User: The target is a DUF1569 domain-containing protein from Acidobacteriaceae.
Target sequence: MRNLFEAAAVEEVKRRIARLRPDSERLWGEMSPAQALAHLSAQFEMIAGRTFPPRSMPGRLFGRLAKSILMSEKPIRRNMPTDKELIVNDDRDFDTERQKLQGMIDCFAENGPAGCTKHPHSFLGPLTPEEWARLMYKHVDHHLQQFGV
Starting antibody Fv, with heavy and light chains each numbered sequentially: VH: EVQLQESGPSLVKPSQTLSLTCSVTGDYYSILHLSWIRKFPGNKLEYMGYINFFGVTSYHPSLKSRISITRDTSKNQYYLQLNSVTTEDTATYYCASTFRGVWGAGTTVTVSS VL: DIVLTQSPATLSVTPGDSVSLSCRASQSVSSSLHWYQQKSHESPRLLIKYASFLLSGIPSRFSGSGSGTDFTLSINSVETEDFGMYFCQQNSQTPYTFGGGTKLEIK

Backbone model:
Amino acid sequence: MRNLFEAAAVEEVKRRIARLRPDSERLWGEMSPAQALAHLSAQFEMIAGRTFPPRSMPGRLFGRLAKSILMSEKPIRRNMPTDKELIVNDDRDFDTERQKLQGMIDCFAENGPAGCTKHPHSFLGPLTPEEWARLMYKHVDHHLQQFGV
Amino acid sequence: EVQLQESGPSLVKPSQTLSLTCSVTGDYYSILHLSWIRKFPGNKLEYMGYINFFGVTSYHPSLKSRISITRDTSKNQYYLQLNSVTTEDTATYYCASTFRGVWGAGTTVTVSS
Amino acid sequence: DIVLTQSPATLSVTPGDSVSLSCRASQSVSSSLHWYQQKSHESPRLLIKYASFLLSGIPSRFSGSGSGTDFTLSINSVETEDFGMYFCQQNSQTPYTFGGGTKLEIK
């Protein structure tokens, strides 16, 4: 299982992000490419300890099962519910969001395990740094596949 | 490509505050994970701390009472302040985006009366 | 604090020799171990990140291996430009720490 503490995985996802375009065709879901980039950036903010979402009731009930699936080789299911509160960006905002996400991925890897939040994931509960790195690889990969990259 | 350059005084008196600036130029995102590292006489390196992309800082525990790392993203500048310096703070100071492999040229600071 | 112990402290070689530099961590850093070169009057230069990933632009004669506590930087056929200091660094736990360095010098 690849994770974002692996330099090869970081370079892979950065290459794929570089191929994303503001008009990339969406294979599923309802987010635009810019919205997906901003959504991923918000998740990196959480991992860096900038946000502290409370534990959700579905997470308290199903989080251990979901965590077990996350640690498997199985991909994240398509069309999972997602937060749509992110601001929609124009073409200039797309380029900014792409560059921003690439910088956040570099920051995650440079911080290493020591830089991961100690706050539990709102749905999955407590995660180790390695589990955070795996989660973030799977989430980035999921949204890149969503746009055929 | 990203370029980093340190600037500030080369001589600081004991008990004063050492203030350094790291200026960022080139083809880059405006916000970096930016580290300050120093090299003592005798080739020993110390990771002093960082300010990450999100503005979260981490400092070496031995420096925590005296160090401040800040930034001004509108100027693409990062700052190091080290209070109450002694001769033991004499070193070459670097700013770096270490995962990208980008380091400033370094600036040598002597702490002397 | 995680202590990184580098050995040997000094390694004297002739150009063309192959060498291995050791970095041992006082506790596991998994693969969060990075290698730098610093030549006289230059800034440190990142060679390898996360134990084994060779940065673009670094000659292929450099390689890294190891996980956990024992790590090795290998130079296959040392060239005259390779002499200088070599440091390992970990980002598994704060504070991040450097090893004491290995000086690679001409015999």

Reply: Nothing here is measured; the structures and all effects on binding are a model's predictions.

User: With heavy Tyr29→Arg, heavy Phe53→Asp and light Phe53→His, would you predict a stronger or weaker binder?

Reply: Much weaker, as modelled. Originally, heavy Tyr29 rests on target Gln99, heavy Phe53 covers target Lys100, Gly103, Met104 and Cys107, and light Phe53 meets target Ala7, Ala8 and Glu11. The candidate has no reliable pose. Charged or polar replacements may suit these helical surfaces poorly, though no single mutation can be blamed. The start remains the running best.

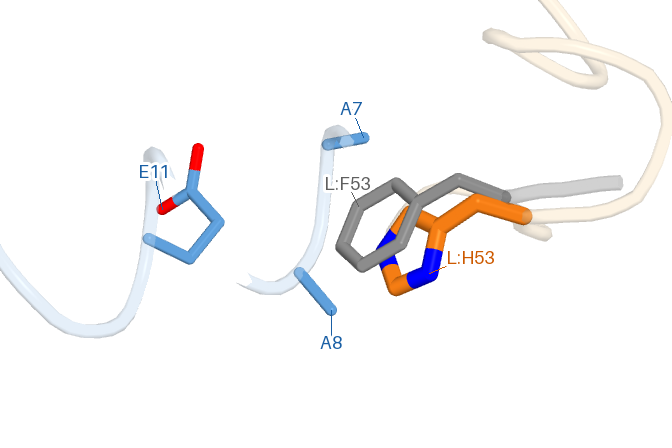
Light Phe53→His is overlaid on the earlier pose near target Ala7, Ala8 and Glu11, with the old side chain gray, the new orange and the target's residues blue. Throughout, dashed lines are the polar contacts of just the one model drawn; the description keeps to bonds found in a majority of the models.

User: Imagine the running best with only light Phe53→Trp and light Ser92→Lys. How would its affinity compare?

Reply: Predicted affinity is far lower. Light Ser92 shares a backbone-to-backbone hydrogen bond with target Ala114, which lysine could in principle keep, but the model cannot place this candidate with certainty. The added charge, or tryptophan's bulk beside target Ala7 and Ala8, might be responsible.

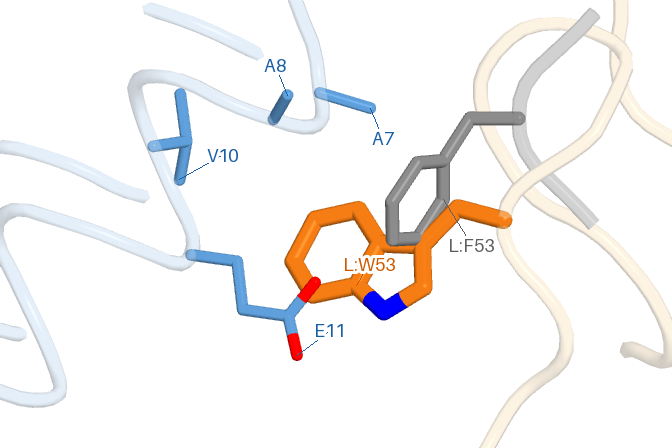
Light Phe53→Trp appears with target Ala7, Ala8, Val10 and Glu11.

User: Gain, loss or no change from heavy His33→Lys and light Ser32→Gly?

Reply: A large predicted loss. Heavy His33 lies against target Cys107 and Glu110 and hydrogen-bonds to target Asn111, while light Ser32 touches target Pro113. The new contacts are uncertain. Flexible lysine probably cannot reproduce the ring's combination of packing and directed bonding, and glycine has no side chain to offer the proline.

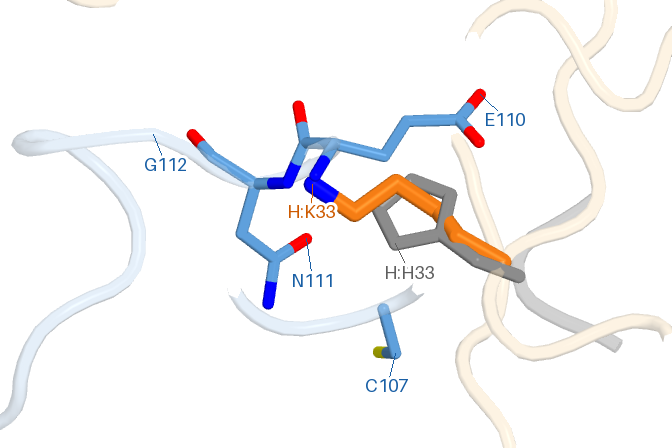
Heavy His33→Lys is superimposed on the earlier pose beside target Cys107, Glu110 and Asn111.

User: Would heavy Leu32→Phe, heavy Phe53→Leu and light Ser31→Asn make a stronger or weaker binder?

Reply: Stronger, by prediction, and all three enter the running best. Two positions that lacked stable contacts now engage: heavy Phe32 lies on target Lys100 and Gly103, and light Asn31 hydrogen-bonds to the backbone of target Phe5. Glycine leaves a helix surface open, which may suit a flat ring. Heavy His33 also gains a hydrogen bond to target Glu110, and light Asn91 settles against target Asn111.

These gains apparently outweigh the costs: heavy Leu53 only grazes target Met104, and heavy Phe99 loses touch with target Val10.

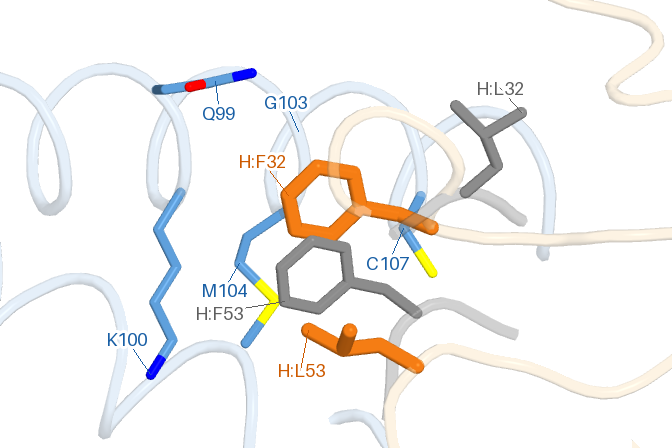
Heavy Phe53→Leu and Leu32→Phe are shown with target Lys100, Gly103, Met104 and Cys107.

User: Suppose the running best takes light Tyr50→Lys, Asn91→Ile and Ser92→Pro. How does affinity compare?

Reply: It is computed to be far lower, with no dependable pose. Light Tyr50 rests on target Phe5 and Ala109 and hydrogen-bonds to the latter's backbone, while light Asn91 bonds to the backbone of target Ala109 and Glu110. Isoleucine's side chain cannot hydrogen-bond, lysine lacks the ring, and proline constrains the loop, so this network may come apart.

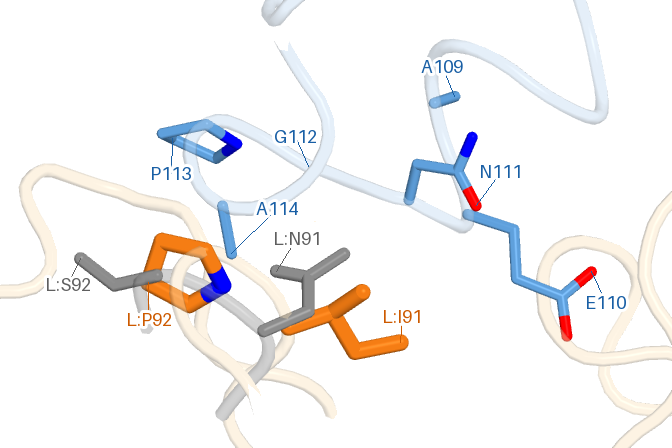
Light Asn91→Ile and Ser92→Pro are overlaid on the earlier pose along target Ala109 through Ala114.

User: Is it gain, loss or no change with heavy Phe54→Gln, light Tyr50→Phe and light Tyr96→Trp?

Reply: A steep loss is predicted. Heavy Phe54 sits against target Glu45, Arg50 and Met104, whose nonpolar portions plausibly prefer a ring to glutamine. Light Phe50 lacks the hydroxyl that likely bonds to target Ala109, and tryptophan may disturb light Tyr96's bond to the backbone of target Asn111. Without a trustworthy pose, these remain inferences.

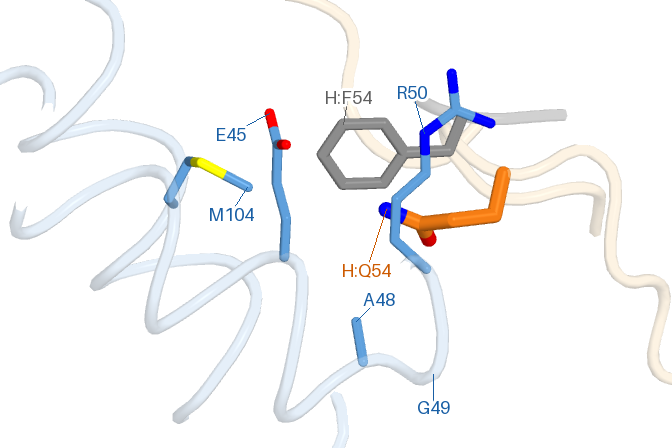
Heavy Phe54→Gln appears among target Glu45, Ala48, Arg50 and Met104.

User: If heavy Ser97→His and light Ser92→Ile are made, is binding stronger or weaker?

Reply: Much weaker, the model predicts. Heavy Ser97 just brushes target Glu110, and light Ser92 bonds to target Ala114 through its backbone. Larger side chains might distort either loop, but the candidate's placement is unresolved, and the old contacts do not explain so large a drop.

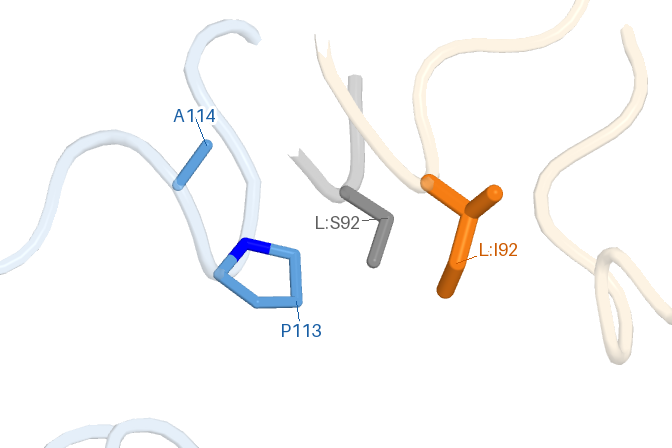
Light Ser92→Ile is shown beside target Pro113 and Ala114.

User: Picture the running best with light Asn31→Glu, Tyr50→Leu and Asn91→His. Where would its affinity stand?

Reply: Far lower, as computed. All three original residues hydrogen-bond to the target's backbone, at Phe5, Ala109 or Glu110. Such bonds demand precise reach and direction. No clear pose emerges, but leucine has no hydroxyl, and glutamate and histidine may be poor substitutes for asparagine's short, neutral amide.

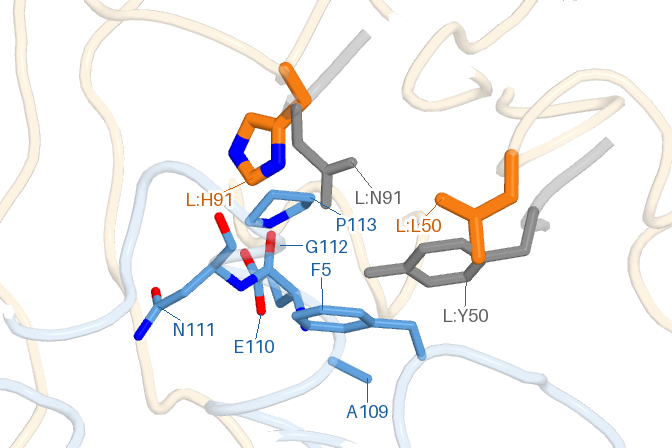
Light Asn91→His and Tyr50→Leu appear with target Phe5 and Ala109 through Pro113.

User: Gain, loss or no change from heavy Thr98→Ile and Phe99→Trp?

Reply: A predicted gain, so both are carried forward. Heavy Trp99 lies against target Ala109 and Glu110, as phenylalanine does before it. Heavy Ile98 gives up threonine's hydrogen bonds to target Glu110 and only skims that residue. The broader ring may cover the patch better, but the contacts do not establish why the pair helps.

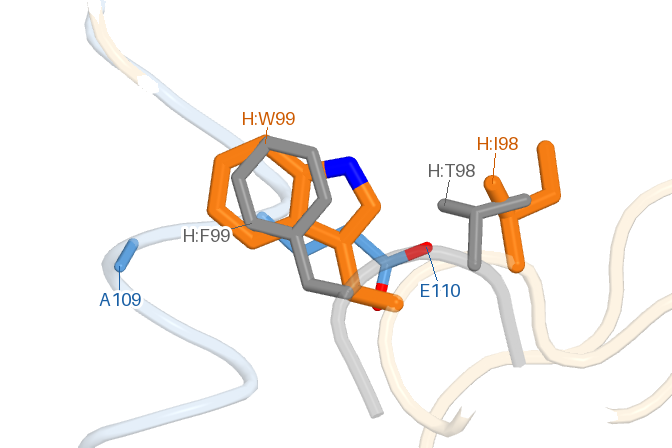
Heavy Phe99→Trp and Thr98→Ile are drawn with target Ala109 and Glu110.

User: Would you call a candidate with light Phe53→Val and Ser92→Leu stronger or weaker?

Reply: Much weaker in the prediction, and its pose is uncertain. Light Phe53 spans target Ala7 and Glu11, and short, branched valine may not reach them. Leucine could also unsettle the backbone bond between light position 92 and target Ala114.

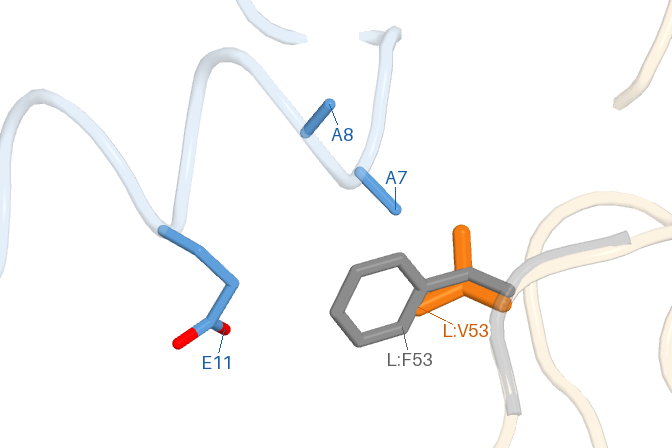
Light Phe53→Val is placed on the earlier pose near target Ala7, Ala8 and Glu11.

User: Imagine changing only heavy Phe32→Ser and Ile98→Pro. How would affinity compare?

Reply: Predicted affinity is roughly unchanged, so the running best stays. Heavy Ser32 trades the ring's contact with target Gly103 for contacts with target Asp106 and Cys107 and a hydrogen bond to target Glu110. Nearby, heavy Asp27 bonds to target Gln99, and heavy Tyr29 meets target Gln99 and Lys100, perhaps compensating for the ring. Heavy Pro98, like isoleucine, hardly engages target Glu110.

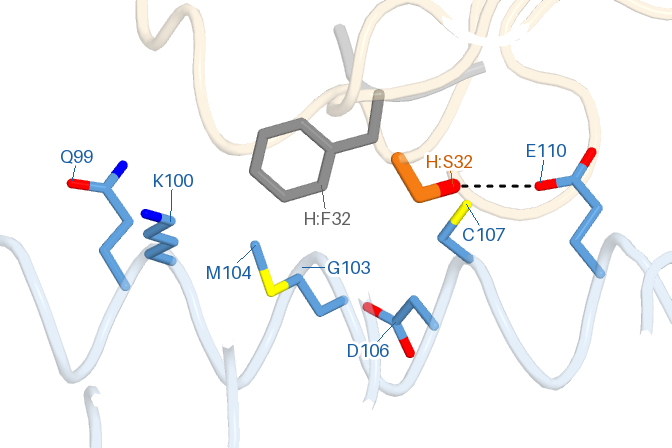
Heavy Phe32→Ser appears with target Gly103, Asp106, Cys107 and Glu110.

User: Do heavy Phe32→Ala, light Tyr50→Val and light Asn91→Asp bring gain, loss or no change?

Reply: A large computed loss, without a settled pose. Valine cannot match light Tyr50's reach toward target Phe5 and Ala109, and aspartate lacks the amide donor that light Asn91 probably offers the target's backbone. Since the previous candidate tolerates losing the heavy Phe32 ring, the light mutations are the likelier causes.

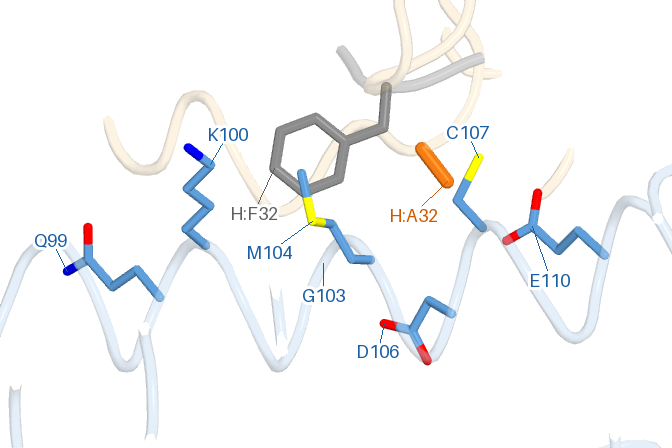
Heavy Phe32→Ala is shown with target Gln99, Lys100, Gly103 and Cys107.

User: With light Ser32→Thr and Ser92→Asp, is the binder stronger or weaker?

Reply: It is expected to be far weaker. These serines meet target Pro113 and Ala114, respectively. Threonine's extra methyl may crowd the proline, and aspartate would bring charge to a nonpolar patch, although the modelled complex is too uncertain to confirm either idea.

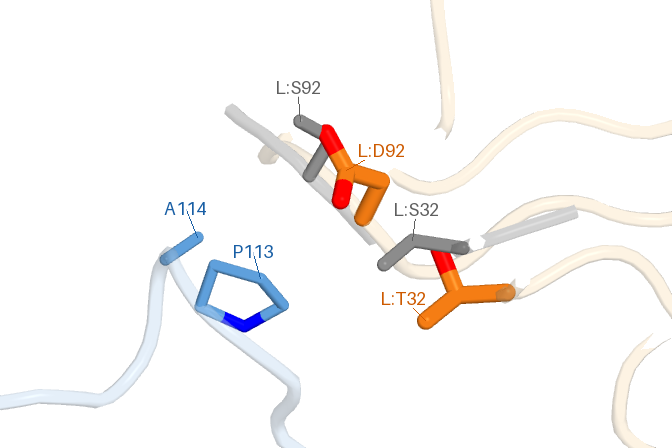
Light Ser92→Asp and Ser32→Thr appear beside target Pro113 and Ala114.

User: Consider a version differing only by heavy Asn52→Val and light Ser92→Tyr. How does its affinity compare?

Reply: Modelled affinity is higher, and this becomes the running best. Light Tyr92 keeps the backbone bond to target Ala114 and adds packing against target Pro113. Aromatic rings often stack well on proline, something the other replacements here cannot offer. Heavy position 52 merely shifts its glancing contact from target Ala48 to target Cys107 and Asn111. Still, neither mutation is tested alone, so the credit belongs to the pair.

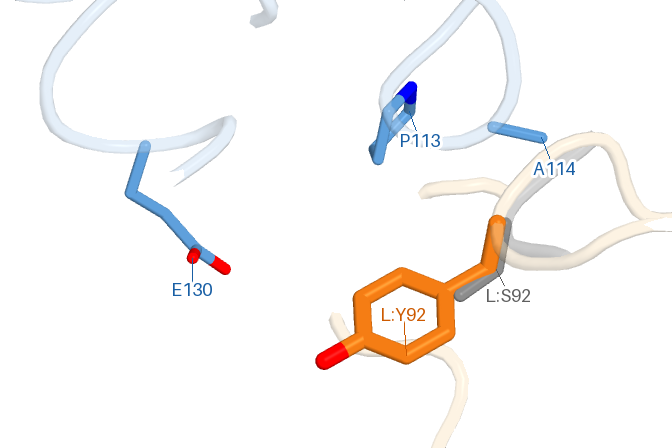
Light Ser92→Tyr is drawn with target Pro113, Ala114 and Glu130.

User: Gain, loss or no change from heavy Tyr29→Lys and light Tyr50→Lys?

Reply: A large predicted loss. Light Lys50 touches target Ala7, abandoning tyrosine's packing on target Phe5 and Ala109 and its hydrogen bond. Its neighbours let go too: light Asn31 and Asn91 lose their bonds to target Phe5 and Ala109, respectively, and light Ser32 leaves target Pro113. Heavy position 29 has little contact before or after, suggesting that light Tyr50 holds this region together.

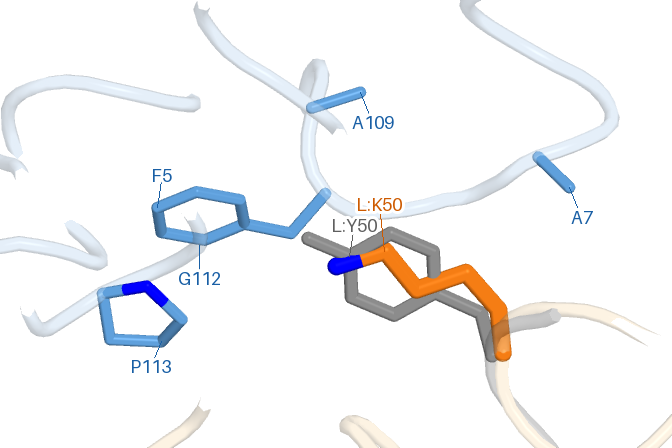
Light Tyr50→Lys appears with target Phe5, Ala7, Ala109 and Pro113.

User: Would heavy Phe32→Leu and Ser35→Gly leave the binder stronger or weaker?

Reply: Weaker, by prediction. In the running best, heavy Phe32 covers target Gln99, Lys100 and Gly103, whereas leucine meets target Gly103 and Met104. Heavy Gly35 loses serine's faint contact with target Glu110. Altered packing on the helix or a more flexible backbone could account for the decline.

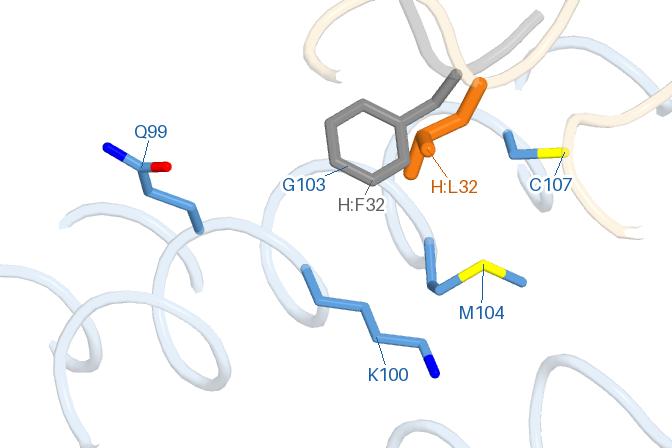
Heavy Phe32→Leu is shown near target Gln99, Lys100, Gly103 and Met104.

User: Imagine the running best with heavy Phe32→His and light Phe53→Met. What happens to affinity?

Reply: It is predicted to fall, so neither is kept. Heavy His32 retains target Gly103 but loses target Gln99 and Lys100. Light Met53 retains target Ala7 but loses target Glu11. Each seems to cover less of its helix than phenylalanine does, though their effects cannot be separated.

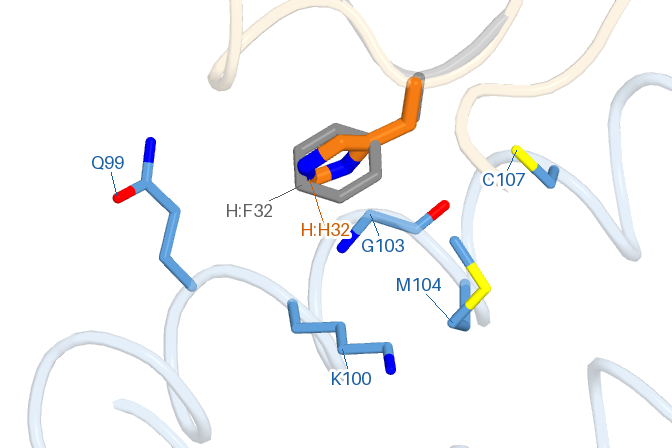
Heavy Phe32→His appears near target Gln99, Lys100 and Gly103.

User: Which design is best overall?

Reply: The one combining heavy Leu32→Phe, Asn52→Val, Phe53→Leu, Thr98→Ile and Phe99→Trp with light Ser31→Asn and Ser92→Tyr. It is predicted to bind far better than the start, with a confidently modelled interface.

Its sequence is: VH: EVQLQESGPSLVKPSQTLSLTCSVTGDYYSIFHLSWIRKFPGNKLEYMGYIVLFGVTSYHPSLKSRISITRDTSKNQYYLQLNSVTTEDTATYYCASIWRGVWGAGTTVTVSS VL: DIVLTQSPATLSVTPGDSVSLSCRASQSVSNSLHWYQQKSHESPRLLIKYASFLLSGIPSRFSGSGSGTDFTLSINSVETEDFGMYFCQQNYQTPYTFGGGTKLEIK

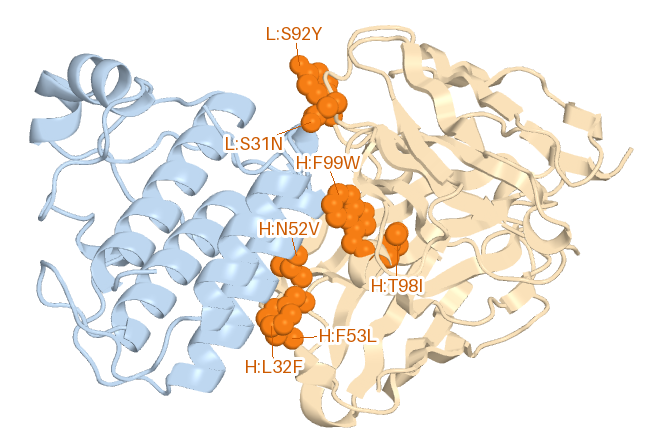
The whole final complex shows the target in pale blue, the binder in pale orange and side chains that differ from the start as orange spheres.

User: What does this target want from a binder?

Reply: The predictions favor neutral hydrogen-bonding groups aimed at the target's backbone, surrounded by aromatic packing. Light Asn31, Tyr50, Asn91 and Tyr96 supply those bonds at target Phe5 and Ala109 through Asn111. At target Pro113, they favor small light Ser32 alongside aromatic light Tyr92. Light Phe53 covers target Ala7 and Glu11, with light Lys49 forming a salt bridge to that glutamate.

On the heavy chain, they favor polar His33 bonding to target Glu110 and Asn111, broad Trp99 over target Ala109 and Glu110, and Phe54 against target Glu45, Ala48, Arg50 and Met104. Heavy Phe32 suits the surface around target Gly103, though serine paired with heavy Pro98 fares comparably.

The predictions argue against replacing light Tyr50, Phe53 or Asn91, and against charged or aliphatic residues at light position 92. Every candidate combines mutations, so these preferences are inferred from recurring patterns rather than isolated effects.